A lone tryptophan, the only one in its chain, marks one edge of the binding site on our target, an HTH hxlR-type domain-containing protein from Bacteroidota. Beside it lies a hydrophobic patch bordered by polar and acidic side chains. A 71-residue minibinder covers this surface, mainly with its first and fourth helices. Every structure and every change in binding described here is computed, with nothing measured at the bench.

The target sequence: MSTYQRKTPLKNDCAIEKALHVISGKWKPAILSTLLQHNLRLKDIQQGLPEASKRALTQQLGEMLNDGLIQKKDFDVYPKRTEYSITPLGSKLVTVFESLTEFGENL

The starting binder: MTAKELFEALGKAQFEGRPREEIKAIAREAQRLVGVSPEKIERLDSNAKDPASLGFYVLYVVALLMRKMEQ

Predicted structure:
């Protein structure tokens, strides 16, 4: 059984190396699919992925934020509300995963 | 069901954290609607054995539905 290892993105990686770094993370497809319909709070994402630890989700959400795949919005209300949403770049990643699945079906 | 209805049903089931087999039933119906062969549906469905692989599977099916809805 392989162990998940998050590779640190290199500043000077070529485009394909950057893409391969960005797609690593076992919860990222599930996070993307839930965000395609609604902007969600962390607790909403956790509700849809109850087997994922809060630490793992927070780490992968942070990676996706840093990579520009999602964004978060802080509402100026009491109590404070923070929602995640998919970016245009994150939406493009959906078709990348679809293509990888189609490719894998031919192996 | 229509592609839009299946897209919404799949998203709702994910949001609610419904059991894997319930999510898969929606995903299989979505694939049949868009014309995926029964043999391919069985392979993709059977490979979704845990929460992480279910995420990959559902994202693929969502992508198919989104393309169908744009037609």
């Amino acid at each position: 059984m392989s162990t998940y290892q998050r590779k640190t993105p290199l500043k000077n990686d070529c485009a394909i190396e950057k893409a391969l770094h960005v797609i690593s993370g076992k919860w990222k497809p599930a996070i993307l699919s839930t965000l395609l319909q609604h902007n969600l709070r962390l607790k909403d994402i956790q509700q849809g992925l109850p087997e994922a630890s809060k630490r793992a989700l927070t780490q992968q959400l942070g990676e996706m934020l840093n990579d520009g795949l999602i964004q978060k919005k802080d509402f100026d209300v009491y109590p404070k509300r923070t929602e995640y949403s998919i970016t245009p770049l994150g939406s493009k990643l959906v078709t990348v995963f679809e293509s990888l699945t189609e490719f894998g079906e031919n192996l | 069901m229509t592609a839009k209805e299946l897209f919404e049903a799949l998203g709702k089931a994910q949001f609610e954290g419904r059991p894997r087999e319930e999510i898969k039933a929606i995903a299989r119906e979505a694939q049949r609607l868009v014309g995926v062969s029964p043999e391919k549906i069985e392979r993709l469905d059977s490979n979704a054995k845990d929460p992480a692989s279910l995420g990959f599977y559902v994202l693929y099916v969502v992508a198919l539905l989104m393309r169908k809805m744009e037609q």

Each step makes one or more replacements in the working design, the best binder so far. The first is F7N in helix 1, where the binder's phenylalanine rests against target Q37 and shares a backbone hydrogen bond with it. Predicted binding is weaker. Asparagine still hydrogen-bonds to Q37, and binder V62 picks up target L36, but apparently neither makes up for the ring's lost packing.

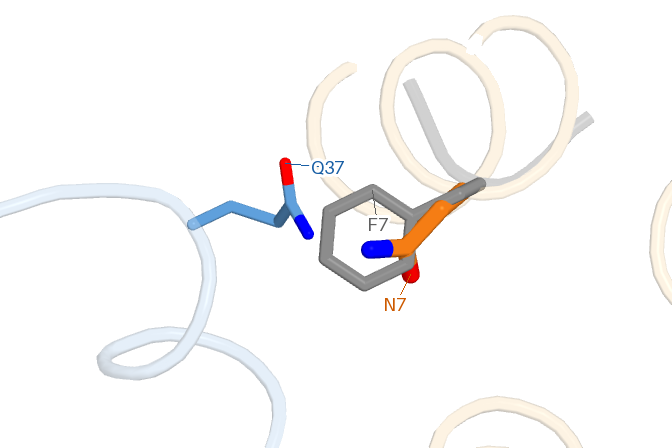
F7N beside target Q37, with the old side chain in gray, the new one in orange and the target in blue. The close-ups each come from a single predicted structure, whose polar contacts are dashed; a bond that most other predictions lack is treated as absent in the text.

G17H replaces a loop glycine that only grazes target Q47 and G48. Predicted binding is essentially unchanged, so glycine stays. Histidine settles against both residues, but binder F15 loses its hold on target D44 and Q47, among other shifts, so gains and losses may cancel.

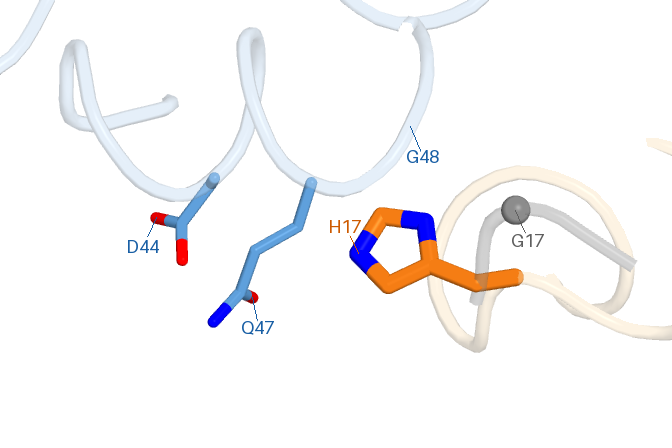
G17H with target D44, Q47 and G48.

In helix 4, F56W enlarges a ring that lies against target P29 and F97. The replacement is predicted to be harmless but no help, and it is not kept. Tryptophan touches the same partners, suggesting that extra aromatic surface has little to offer here.

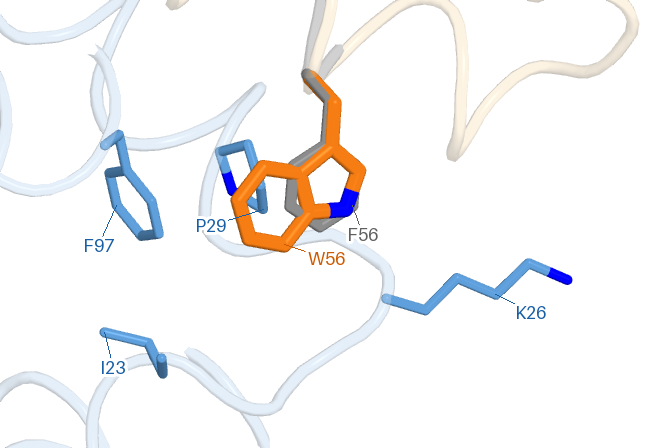
F56W with target I23, K26, P29 and F97.

A52D+G55R alters two small helix 4 residues: A52 touches target K26, and G55 sits just within reach of target P29 and A30. The result is expected to be a much weaker binder. It cannot be placed reliably on the target, so there are no new contacts to read. Charge or bulk may fit poorly here, though neither replacement can be blamed alone.

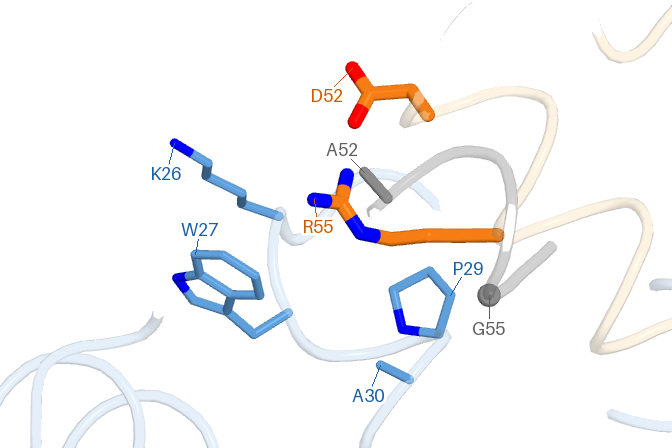
A52D+G55R with target K26, W27, P29 and A30.

Q14Y swaps out a helix 1 glutamine that hydrogen-bonds to target S33 and leans on T34. This is predicted to weaken binding greatly. No trustworthy complex emerges, perhaps because a rigid ring cannot reproduce the amide's hydrogen bond in the space available.

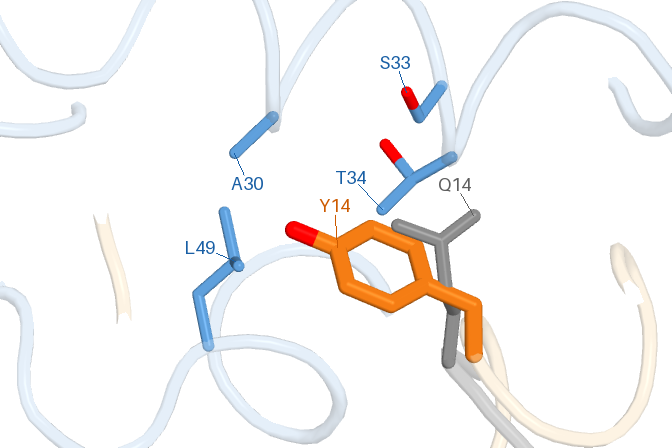
Q14Y with target A30, S33, T34 and L49.

At the start of helix 4, P51G removes a proline that sits against target W27 and E51. Predicted binding is much stronger, and this becomes the working design. Glycine makes a backbone hydrogen bond to target E51, which also gains a salt bridge from binder R20. Binder A52 now meets target W27, and binder V62 meets target L36. Proline lacks a backbone NH and restricts the chain, so removing it plausibly lets this end of the helix seat better.

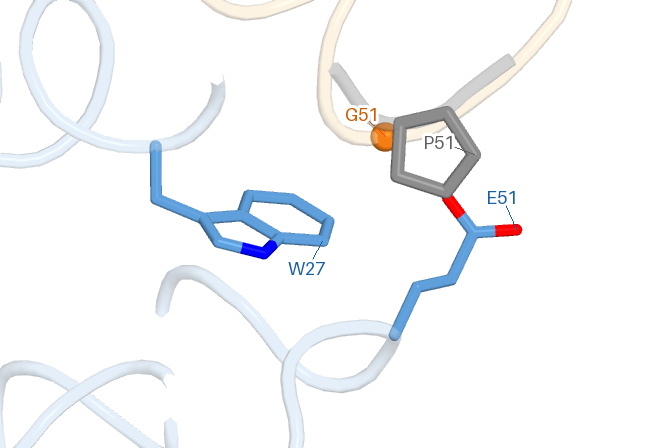
P51G with target W27 and E51.

F7Y adds a hydroxyl to the binder ring that rests on target Q37. Predicted binding holds level, and phenylalanine stays. Both the packing and the backbone hydrogen bond survive. Together with F7N, this suggests that the ring is what counts.

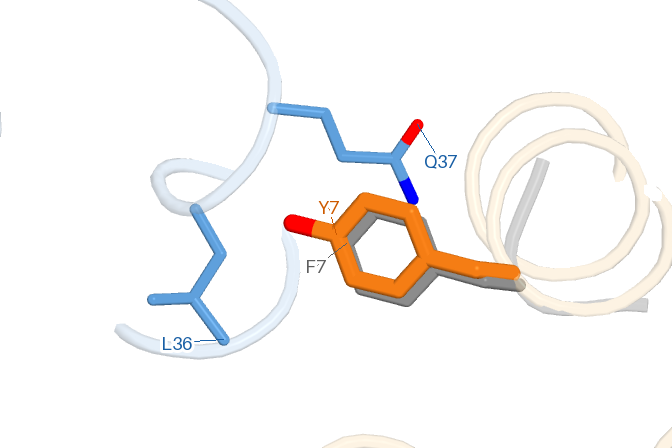
F7Y with target L36 and Q37.

E16D+L64V shortens two peripheral binder residues, which brush target Q47 and E98 respectively. The pair is predicted to be very harmful, leaving no dependable binding arrangement. Such faint contacts do not explain the loss. Aspartate and valine both favor helices less than the residues they replace, so the binder's own structure may suffer.

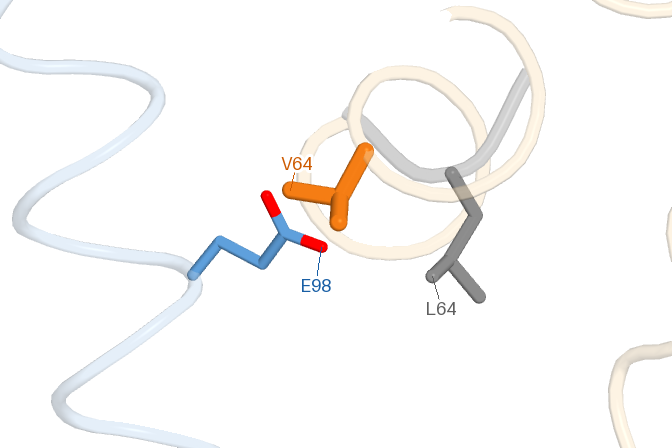
L64V near target E98, with the variant overlaid on the earlier design's pose.

Q14F returns to the glutamine that hydrogen-bonds to target S33 and, in the working design, lies against both S33 and T34. The variant is expected to be a weaker binder. The ring reaches target A30, S33, T34 and L49, but the glutamine's hydrogen bond is gone and binder F56 loses target F97. Broader contact seems a poor trade for a well-placed polar group, even with a new backbone hydrogen bond between binder L59 and target S33.

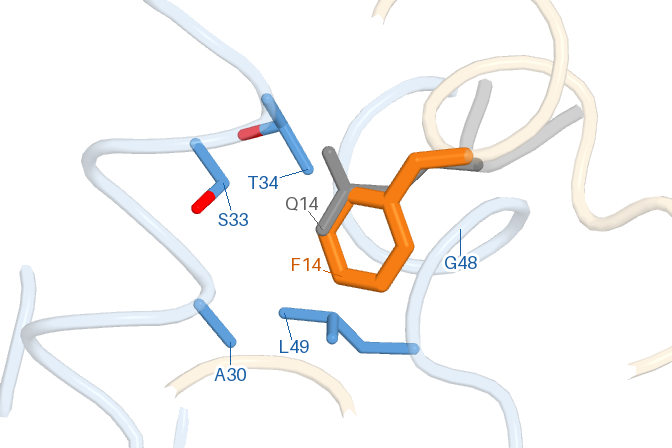
Q14F with target A30, S33, T34, G48 and L49.

D50L changes the loop aspartate just before helix 4, which has only glancing contact with target E51. Predicted binding is far weaker. Leucine presses against E51, and the salt bridge from binder R20 disappears. A greasy neighbor probably serves that glutamate less well than a positive partner, and the aspartate may also have capped the helix.

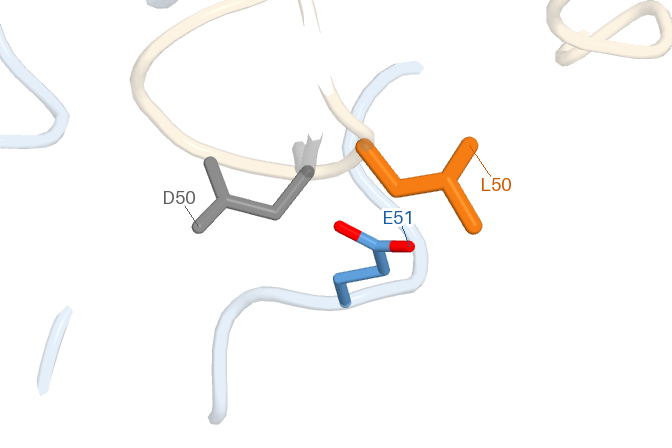
D50L beside target E51.

E8R+L59H pairs an edge position with a central one. Binder E8 skims target Q37, while binder L59 nestles among target P29, L32, S33, V94 and F97. The combination is predicted to weaken binding severely, and the binder's placement becomes uncertain. Burying polar histidine in a mostly hydrophobic pocket is the likelier cause, though the step does not separate the two.

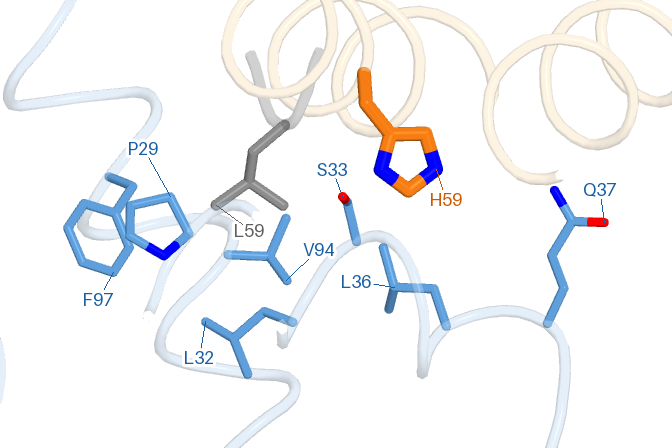
L59H overlaid on the earlier design's pose, with target P29, L32, S33, L36, Q37, V94 and F97.

Q14M puts a flexible, nonpolar chain of similar length where glutamine meets target S33 and T34. It is predicted to be very harmful. Methionine makes only faint contact with target S33 and G48. All three replacements here remove the amide, which points to its hydrogen bond as the valuable feature.

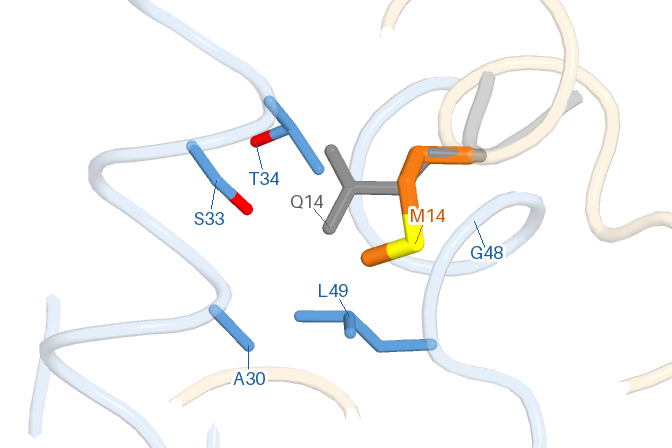
Q14M with target A30, S33, T34, G48 and L49.

In F15R+L33A, the helix 1 phenylalanine lies against target L40 and D44, with a backbone hydrogen bond to Q47, while binder L33 in helix 2 has no lasting target contact. Predicted binding is stronger, and both replacements join the working design. Arginine hydrogen-bonds to target Q37 and H38 and lies along H38 and L40, while the alanine stays out of the interface. Arginine may suit this polar rim better, but its contribution is not isolated.

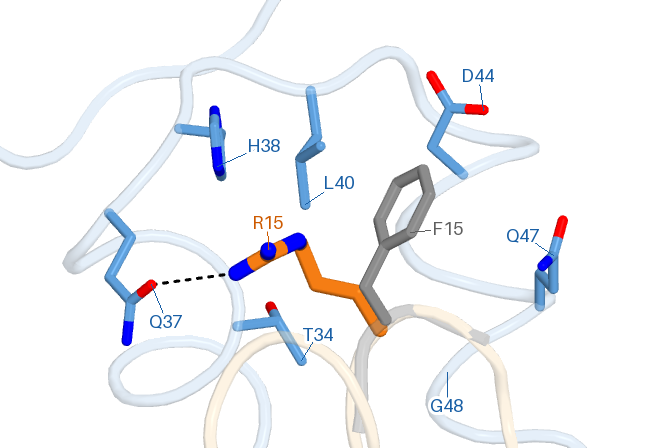
F15R with target T34, Q37, H38, L40, D44, Q47 and G48.

F56S strips away the helix 4 ring that contacts target P29 and F97. This is predicted to strengthen binding, and it is carried forward. Serine hardly reaches target P29 and A30, and binder R15 slips off target L40, so the contacts do not explain the gain. Given that tryptophan was neutral, a ring here looks dispensable.

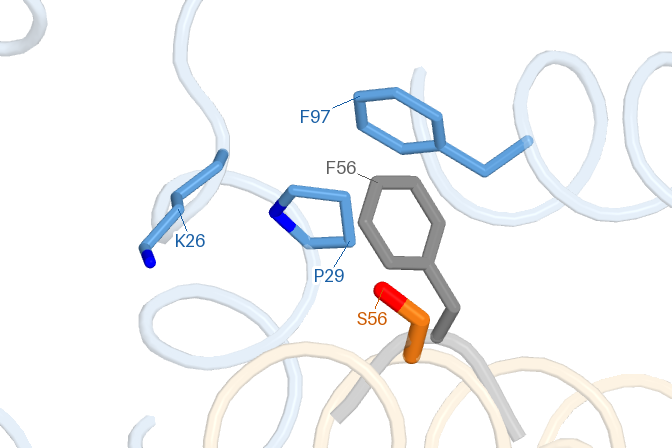
F56S with target K26, P29 and F97.

E8M+L44Y changes the glutamate that skims target Q37 and a helix 3 leucine that rests on target E105. The variant is expected to be a weaker binder. Both new residues keep much the same contacts, leaving the cause unclear.

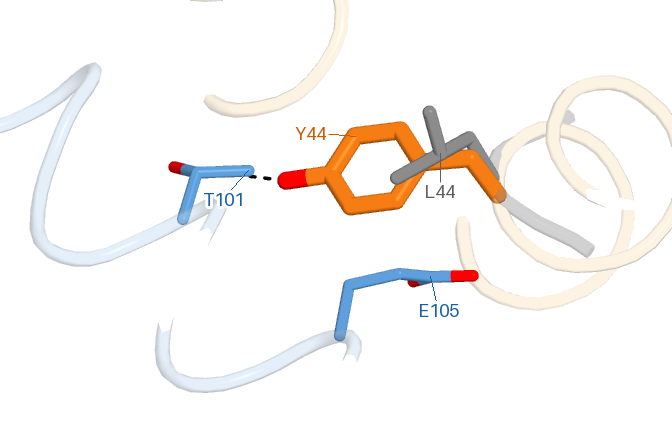
L44Y with target T101 and E105.

E16Q removes the charge from a helix 1 residue in light contact with target Q47. Predicted binding is about the same, and glutamate stays. Glutamine touches Q47 just as lightly, so the charge seems to matter little.

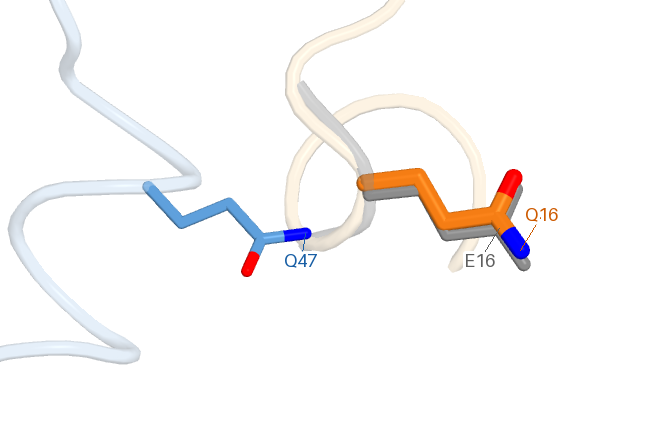
E16Q beside target Q47.

A52W+Y60E changes helix 4 in two places. Binder A52 sits against target K26 and W27, and binder Y60 lies across target E98, T101 and E102, hydrogen-bonding to E102. Predicted binding is much weaker. Tryptophan finds target G25, K26, P29 and F97, while the new glutamate lands near the like charge of target E105. Binder R20 and K40 lose their salt bridges, and binder A63 leaves target E98. Repulsion, a shift forced by the larger ring, or both could be responsible.

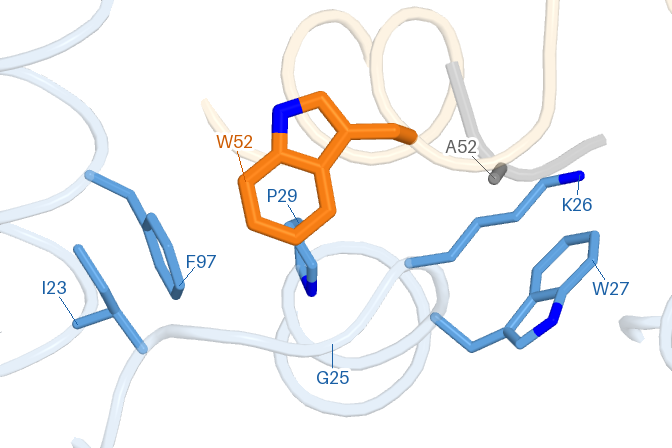
A52W with target I23, G25, K26, W27, P29 and F97.

The best design overall carries F15R+L33A+P51G+F56S. Its interface is modelled with confidence, and its predicted binding is much stronger than that of the starting binder.

The final sequence: MTAKELFEALGKAQREGRPREEIKAIAREAQRAVGVSPEKIERLDSNAKDGASLGSYVLYVVALLMRKMEQ

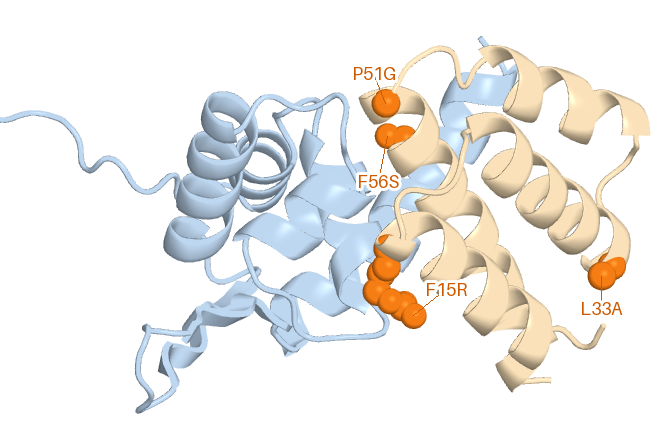
The final complex, with the target in pale blue, the binder in pale orange and the side chains that differ from the start as orange spheres.

For this target, the predictions favor a hydrophobic center with well-matched polar edges. Binder L59 fills the pocket around target P29 and F97, and binder Y60 spans the neighboring acidic surface, although neither was changed alone. Binder R20, K40, R43 and R67 supply positive partners for target E51, E102, E105 and E98 respectively. On helix 1, the predictions prefer an aromatic ring at 7, glutamine at 14 and, in company with L33A, arginine at 15. Around the start of helix 4, they favor aspartate at 50, glycine at 51 and a small serine at 56.

They argue against aromatic or nonpolar replacements at binder position 14 and against leucine at 50. More tentatively, since the evidence comes from paired replacements, they favor keeping 52 and 55 small, polar groups out of position 59, and negative charge away from the target's row of glutamates.